User: A binder has to pay for stripping water from a surface where nonpolar side chains sit among arginines and exposed backbone. What chemistry suits such a site on the microcin J25-processing protein McjB C-terminal domain-containing protein from Streptomyces?

The target sequence is: MTENGRPGPPHRALALLCAVAARPLARAGPYRIRRVLELLRRGARPATAEQVAAARHAVVTASARCAAARSCLPRSLATALLCRARGVWPTWCTGVRTEPFGAHAWVAVDGAPIGEPPHDTGYTPVITVPPLPRGP

The starting minibinder, 87 residues long, is: PPDKTYILKGEEVLKQFFKENPGGSFNILLDLSQLEGFFSDDTWADLTKLFFKSQFAKLSGGKYVAVISVEKEDDTFIFFTRLEKNN

Predicted complex (target, then binder):
């Protein structure tokens, strides 16, 4: 068992690549982001909360830019990209709140945000990209 | 003519907008200086339009669709809004 919980060099490199790829995607606007993510989720299995939390942790640990509080959009995208690289898909979400007004982006499993304070955000999802249903 | 203009202060103001303007037109102002998050102006506009459309559909029980265009003037978004009956 590892005591520090840090990803190893190959896992850190993949997380950093996902963080770098997320930056131009974050600038594309929410409609194009949705379309790209809907294509990328194809063939992936629904992620568990543990898998999404591990991916989010890896992104935040590998990229100081994604760790910053105001970097929620590229952080959430990098997390979804890393999940996809690992064969799974979270629910990717972006939404707004009105008091104070703001926008946020996050990842969720079965409606539960991962790595976010659940009751303090008050964000209403506006766009979501959930995993595709799996057959029996 | 834009004779009803609202400043967005919390979600409950959207109920007032709908009650006063069922099937009408009005403007909603959003001051950019109050925004949290690091999103482009285009992303802010798109997300906010989708949010307003969702809320007005919810408030009307699906009877109305909001048609919204947005302009930015200085540090303010102006959402020109018309509620149309959903066929």
């Amino acid at each position: 068992m590892t005591e520090n919980g840090r990803p190893g060099p190959p896992h850190r490199a993949l997380a950093l690549l996902c963080a770098v790829a997320a930056r131009p995607l974050a600038r594309a606007g929410p409609y194009r982001i949705r379309r790209v993510l809907e294509l990328l989720r194809r063939g992936a299995r629904p992620a568990t909360a543990e898998q999404v939390a591990a991916a989010r942790h890896a992104v935040v640990t590998a990229s100081a830019r994604c760790a910053a509080a105001r970097s929620c959009l590229p952080r959430s995208l990098a997390t979804a990209l890393l999940c996809r690289a690992r064969g799974v898909w979270p629910t990717w979400c972006t939404g707004v709140r009105t008091e104070p007004f703001g926008a946020h982006a996050w990842v969720a499993v079965d409606g539960a945000p991962i790595g976010e304070p659940p009751h303090d955000t008050g964000y209403t999802p506006v766009i979501t990209v959930p995993p595709l249903p799996r057959g029996p | 003519p834009p004779d009803k203009t609202y400043i967005l202060k919390g979600e409950e103001v959207l109920k007032q907008f709908f009650k006063e303007n069922p099937g009408g037109s009005f403007n909603i102002l959003l001051d950019l200086s109050q925004l949290e998050g690091f999103f482009s102006d285009d992303t802010w506009a798109d997300l906010t339009k989708l949010f307003f459309k969702s809320q007005f559909a919810k408030l009307s029980g699906g009877k109305y669709v909001a048609v919204i265009s947005v302009e930015k003037e200085d540090d303010t978004f102006i959402f020109f809004t018309r509620l149309e009956k959903n066929n």

Advisor: The starting binder lays its second helix against target P30, V96, V126 and I127, reaches target R70, C72 and L73 with a loop, and surrounds target F101 with several side chains. All structures and effects here come from comparing computed models of the interface, not from measurement.

User: What does E11L/T43I do to the binder?

Advisor: The predicted effect is negative, so the starting design stays. E11, in the first helix, only grazes target T98, while T43, in the second, rests on target P30. The variant cannot be placed reliably, so contacts do not reveal which mutation is responsible.

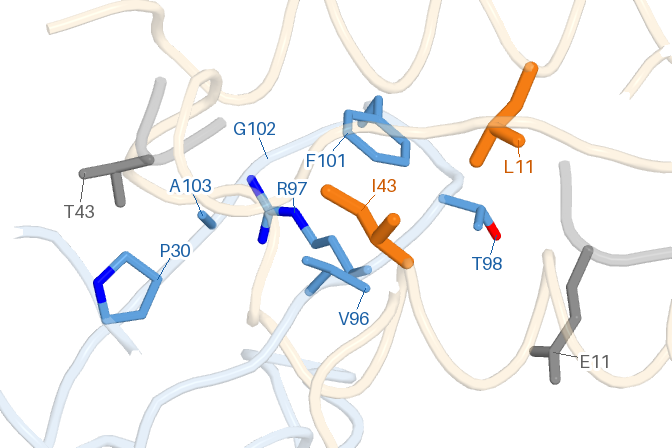
E11L/T43I is overlaid on the earlier pose near target P30, T98 and F101, with old side chains gray, new ones orange and target residues blue. Throughout, dashed lines are the polar contacts of just the one model drawn; the text follows the consensus of the predictions, so the two can differ.

User: What about T43F alone?

Advisor: T43F is expected to give a much stronger binder, and it becomes the best design so far. Where threonine meets only target P30, phenylalanine also reaches G29, L73 and T94, probably because its broad ring covers more of this largely nonpolar patch. Binder L47 also gains contact with target G95 and V96.

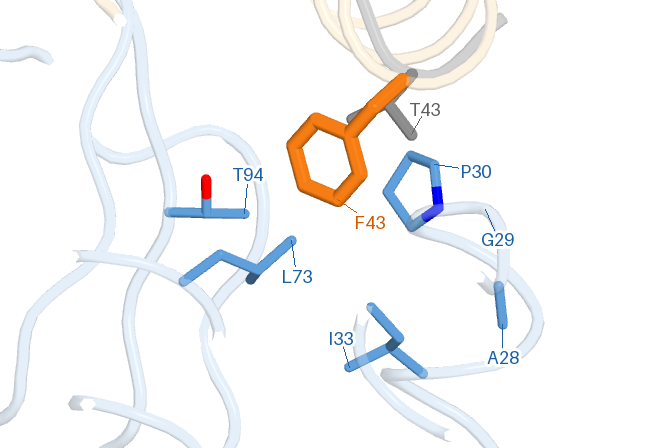
T43F is shown with target G29, P30, L73 and T94.

User: What happens on adding L30V/F38D?

Advisor: The pair is predicted to be tolerated, without benefit, and is not kept. On the binder's second strand, valine touches target F101 as leucine does. In the loop, D38 trades ring packing against target R70 for a hydrogen bond between backbones. Binder E36 loses its links to target R97, P100 and F101, which may offset any gain.

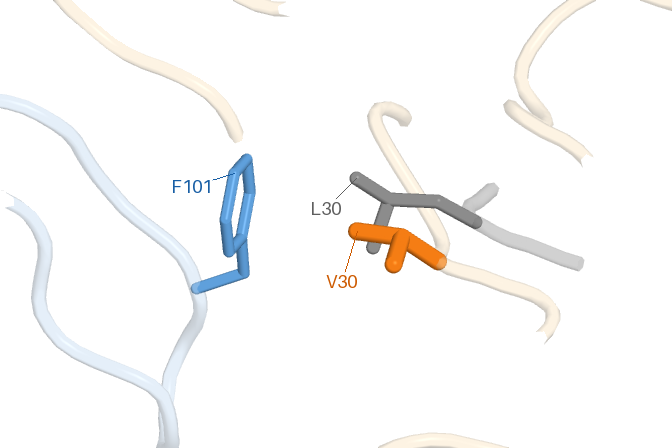
L30V is shown beside target F101.

User: How does L8K/E36M fare?

Advisor: It is predicted to be severely damaging. Binder L8 lies against target F101, while E36 forms a salt bridge with target R97 and backbone hydrogen bonds with F101 and A103. Neither replacement in these loops holds a steady contact. Charging a nonpolar contact and removing an ion pair could both be costly, but this step does not separate them.

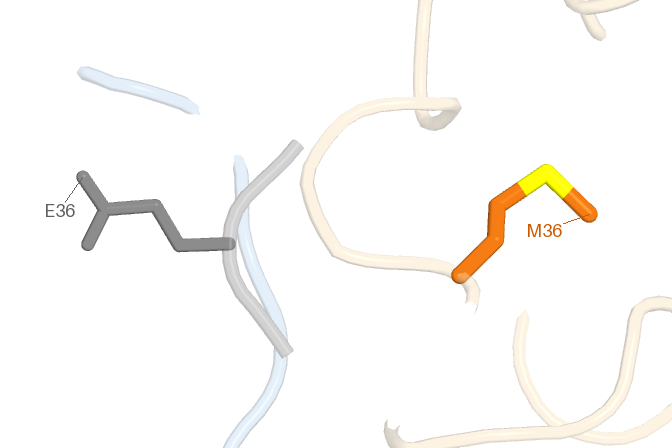
E36M is shown with the old binder laid onto the new pose.

User: And G37E, in the loop?

Advisor: On this design, the predicted effect is negative. Glycine just brushes target A103, and glutamate only skims target R70, C72 and A103. Its binder neighbour E36 gains a hydrogen bond to target R70 but loses backbone bonds to F101 and A103, suggesting that the loop shifts without seating the new side chain.

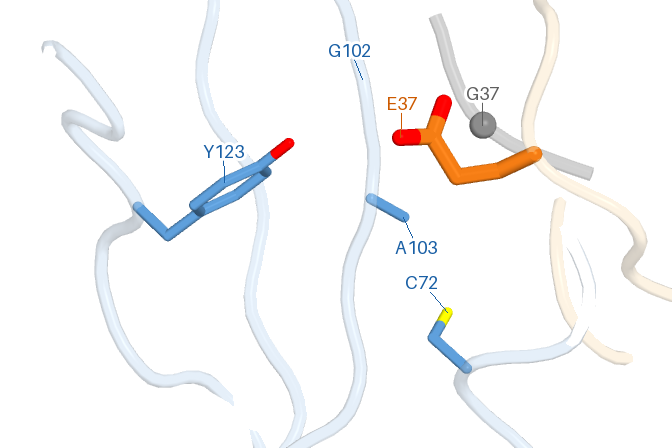
G37E is shown near target C72, A103 and Y123.

User: What does L47R do in the second helix?

Advisor: A much weaker binder is expected. Leucine sits on target G95, V96 and V126, whereas the arginine variant has no dependable placement. The likely cause is a long, charged side chain forced onto a nonpolar strand surface.

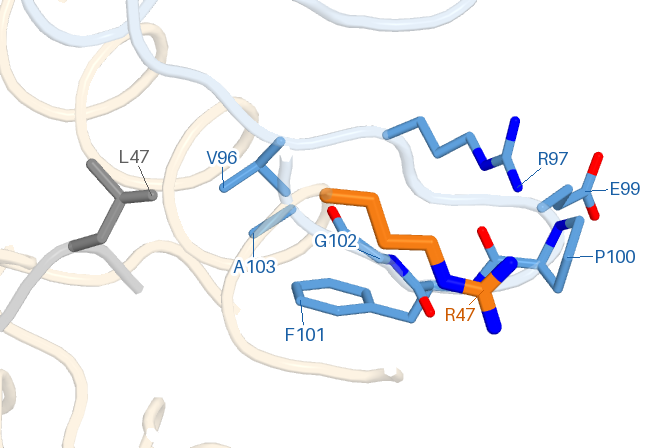
L47R is overlaid on the earlier pose near target V96, R97 and F101.

User: What about E11Q/F43Q?

Advisor: The predicted effect is strongly negative. Binder E11 has a backbone hydrogen bond to target T98, and F43 covers the patch around target P30 and L73. With both glutamines, the binding arrangement becomes uncertain. Given T43F, losing the ring is a plausible cause, though E11Q may contribute.

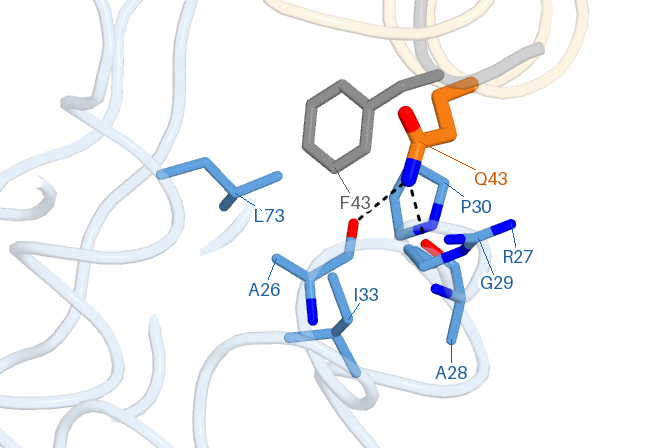
F43Q is shown with target G29, P30, I33 and L73.

User: How does E36R/L50Q compare?

Advisor: This variant is expected to be a weaker binder. R36 makes a backbone hydrogen bond to target R70 but cannot replace glutamate's salt bridge with target R97. In the second helix, L50 lies against target Y31, V126 and I127; glutamine keeps V126 and hydrogen-bonds to Y31, but gives up I127. Either exchange could account for the decline.

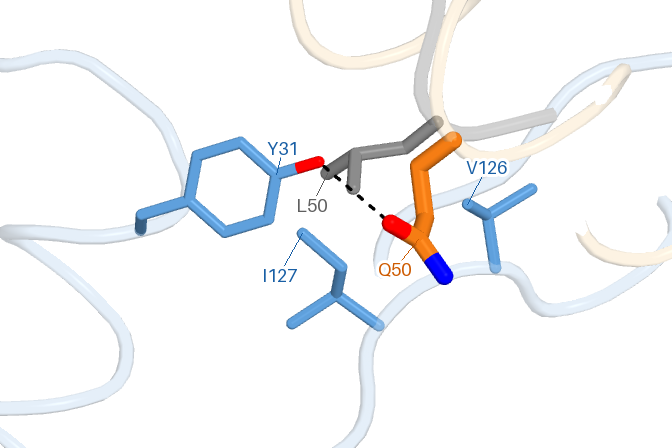
L50Q is shown with target Y31, V126 and I127.

User: And E11Q/F51D?

Advisor: That is predicted to be very damaging. F51, in the binder's second helix, spans target V96, T98, F101 and V126, close to where binder E11 meets T98. No trustworthy complex emerges for the variant. Burying a carboxylate in place of the ring is probably expensive, although E11Q again shares the step.

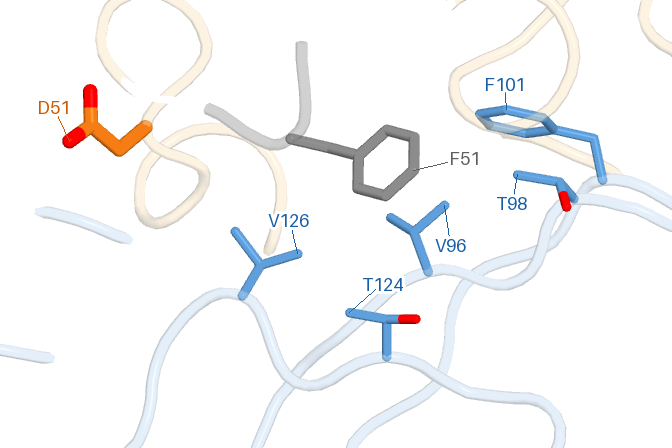
F51D is overlaid on the earlier pose among target V96, T98, F101 and V126.

User: What does T48H do?

Advisor: Its predicted effect is sharply negative. This second-helix threonine rests against target F101, and with histidine the binder's position is unresolved. There may be too little room for an imidazole, but that is an inference from the old contact alone.

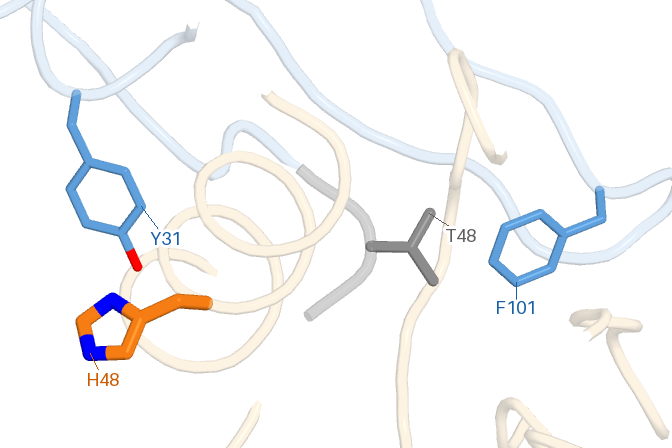
T48H is overlaid on the earlier pose with target Y31 and F101.

User: What about L35Q/L47E?

Advisor: The pair is expected to bind far more weakly, leaving T43F alone as the best design so far. Binder loop residue L35 touches target F101, and L47 covers target G95, V96 and V126. The variant has no reliable fit. Together with L47R, this suggests that position 47 dislikes either charge, though L35Q may add to the loss.

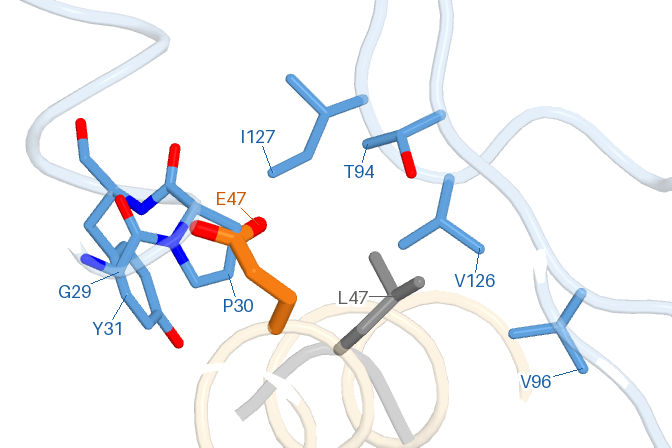
L47E is overlaid on the earlier pose near target T94, V96 and V126.

User: How does W44L/S54Q fare?

Advisor: It is predicted to be advantageous, and both second-helix mutations are carried forward. Tryptophan lies across target F101, G102 and A103, while leucine scarcely reaches A103. However, where S54 has no steady partner, the longer glutamine touches target V126 and hydrogen-bonds to its backbone. Binder L32 also meets target F101, while binder E36 loses its salt bridge. The gain could come from the new bond, the repacking or both.

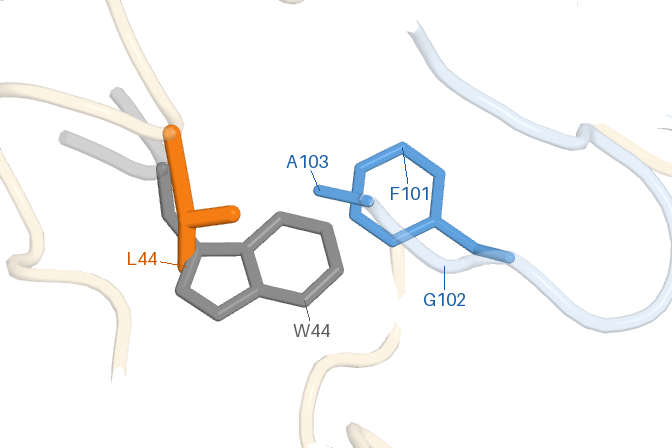
W44L is shown with target F101, G102 and A103.

User: What does F51V do to that design?

Advisor: The prediction is a much weaker binder. Valine retains target V96 and V126 but falls short of T98 and T124, and binder Q54 loses its hydrogen bond to the target backbone. Being nonpolar seems insufficient here without the ring's reach.

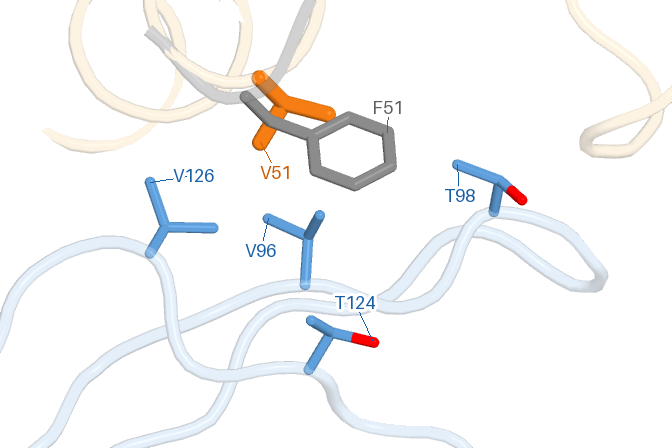
F51V is shown with target V96, T98, T124 and V126.

User: And G37E, with W44L/S54Q present?

Advisor: Now the predicted effect is positive, and G37E joins the best design so far. Glycine hardly meets target R70, but glutamate lies against R70, C72 and H104 and hydrogen-bonds to the target backbone at S71 and C72. Backbone amides near the start of a helix are good partners for a carboxylate. Binder E36 also regains its salt bridge with target R97. The intervening mutations apparently let the loop sit differently, reversing this mutation's effect.

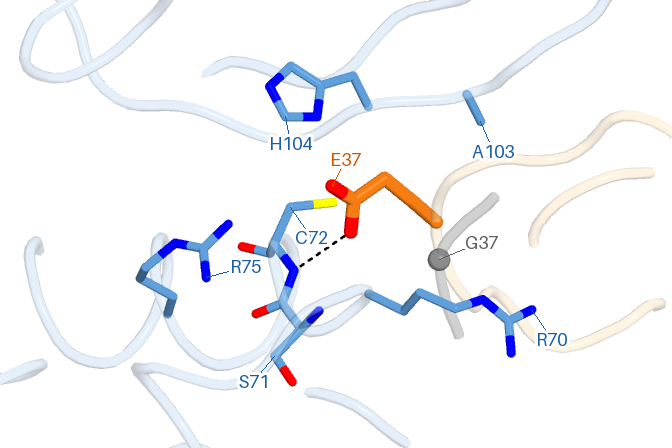
G37E is shown with target R70, S71, C72 and H104.

User: What about F38K next to it?

Advisor: The predicted effect is neutral, so F38 stays. Lysine still rests against target R70, presumably through its hydrocarbon stem, though the hydrogen bond between backbones disappears. Placing two positive residues together brings no evident net penalty here.

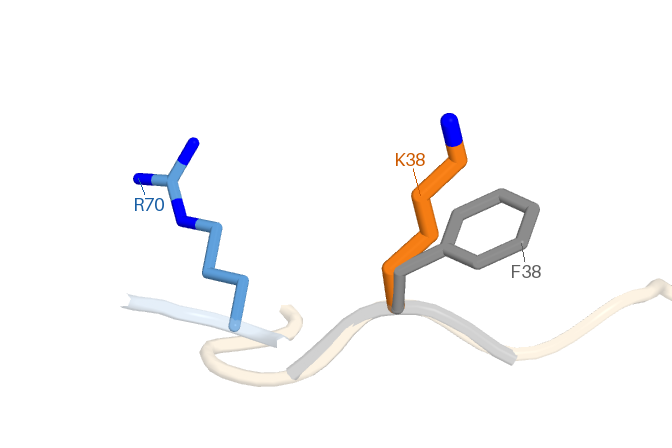
F38K is shown beside target R70.

User: How does F43W compare?

Advisor: It is predicted to be tolerated, with no clear gain, and is not adopted. Tryptophan keeps phenylalanine's contacts with target G29, P30, I33 and L73, adds T94 and hydrogen-bonds to the backbone of target A28. Either ring seems to suit the patch; the contacts do not explain why the additions bring nothing more.

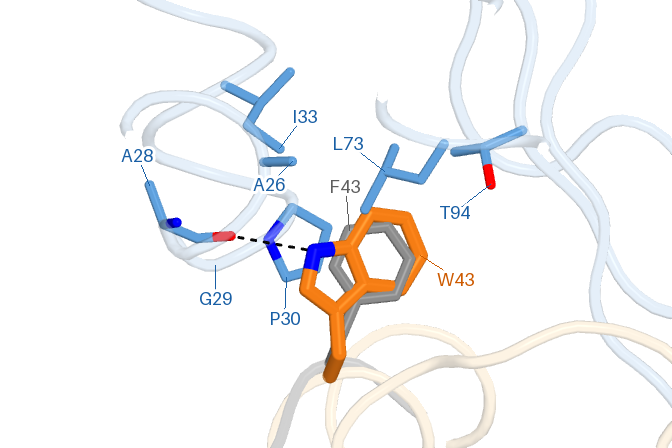
F43W is shown with target A28, P30, I33, L73 and T94.

User: And E11L/E37F?

Advisor: Predicted binding is essentially unchanged, so both glutamates remain. Binder L11 preserves the hydrogen bond to target T98, which runs through backbone. F37 loses the bonds to target S71 and C72 but still covers R70, C72 and H104, and adds Y123. Wider packing may compensate for the lost polar contacts.

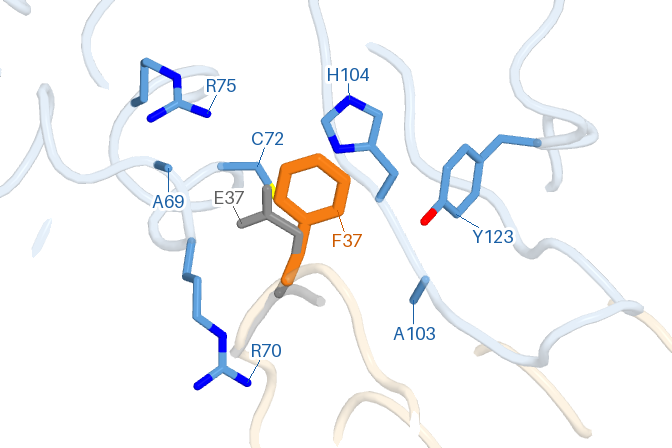
E37F is shown with target R70, C72, H104 and Y123.

User: What does L30V/F38D do in the present background?

Advisor: Here it is expected to make a stronger binder, and both mutations are kept. V30 maintains leucine's contact with target F101. D38 retains the packing and backbone bond that phenylalanine has with target R70, and adds a salt bridge to it. That bridge, absent from the earlier step with this pair, is a plausible explanation, though neither mutation is tested alone.

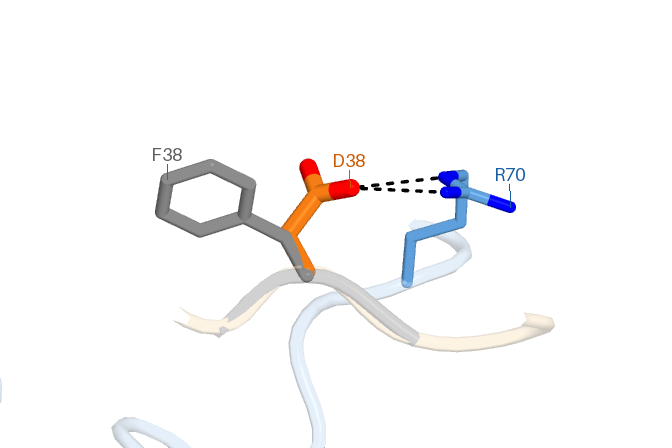
F38D is shown beside target R70.

User: What about L47W?

Advisor: It is predicted to be damaging, so leucine stays. Tryptophan keeps target T94, G95, V96, V126 and I127, adds P30 and A103, and hydrogen-bonds to T94. Yet binder D46, F51 and Q54 lose packing against target Y31, T124 and V126, respectively. The bulky ring may win its contacts by displacing the rest of the helix.

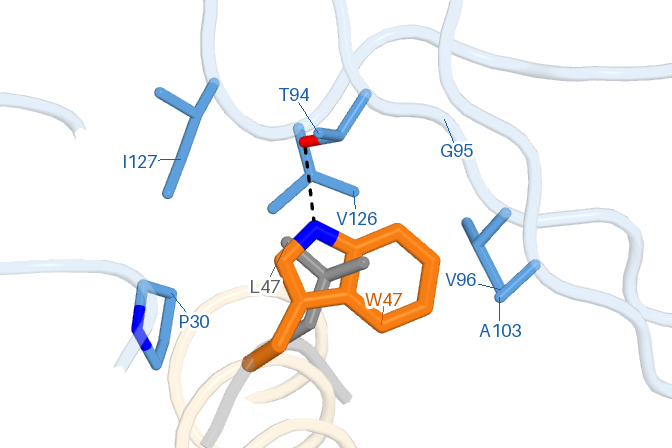
L47W is shown with target P30, T94, V96 and V126.

User: Which design ranks highest overall?

Advisor: The one carrying L30V/G37E/F38D/T43F/W44L/S54Q, which has a confidently modelled interface and is expected to be a much stronger binder than the start.

Its sequence is: PPDKTYILKGEEVLKQFFKENPGGSFNILVDLSQLEEDFSDDFLADLTKLFFKQQFAKLSGGKYVAVISVEKEDDTFIFFTRLEKNN

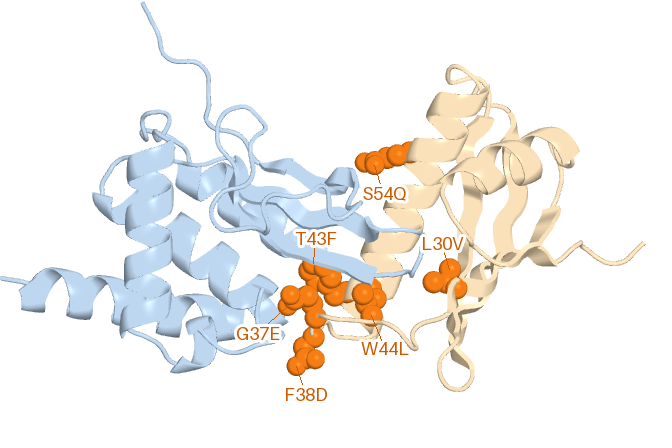
The whole complex is shown with the target pale blue, the binder pale orange and side chains that differ from the start as orange spheres.

User: What does this target want from a binder?

Advisor: The predictions favor a fitted nonpolar face on the binder's second helix. That means an aromatic ring at 43 over target P30 and L73, leucine at 47 on the strands carrying target V96 and V126, and phenylalanine at 51 reaching target T98 and T124. Binder L50 extends this face, while V30, L32, L35 and a small T48 gather around target F101.

Around that core, they favor polar groups with definite partners: binder E36 with target R97, E37 with the target backbone at S71 and C72, D38 with target R70, and Q54 with the backbone of target V126. Support for E36, D38 and Q54 comes from paired mutations, and positions 37 and 38 accept other chemistry, with gains that depend on the surrounding design.

They argue against charge in the nonpolar core, shrinking F51, and adding bulk at binder positions 47 or 48, even where a larger side chain touches more of the target.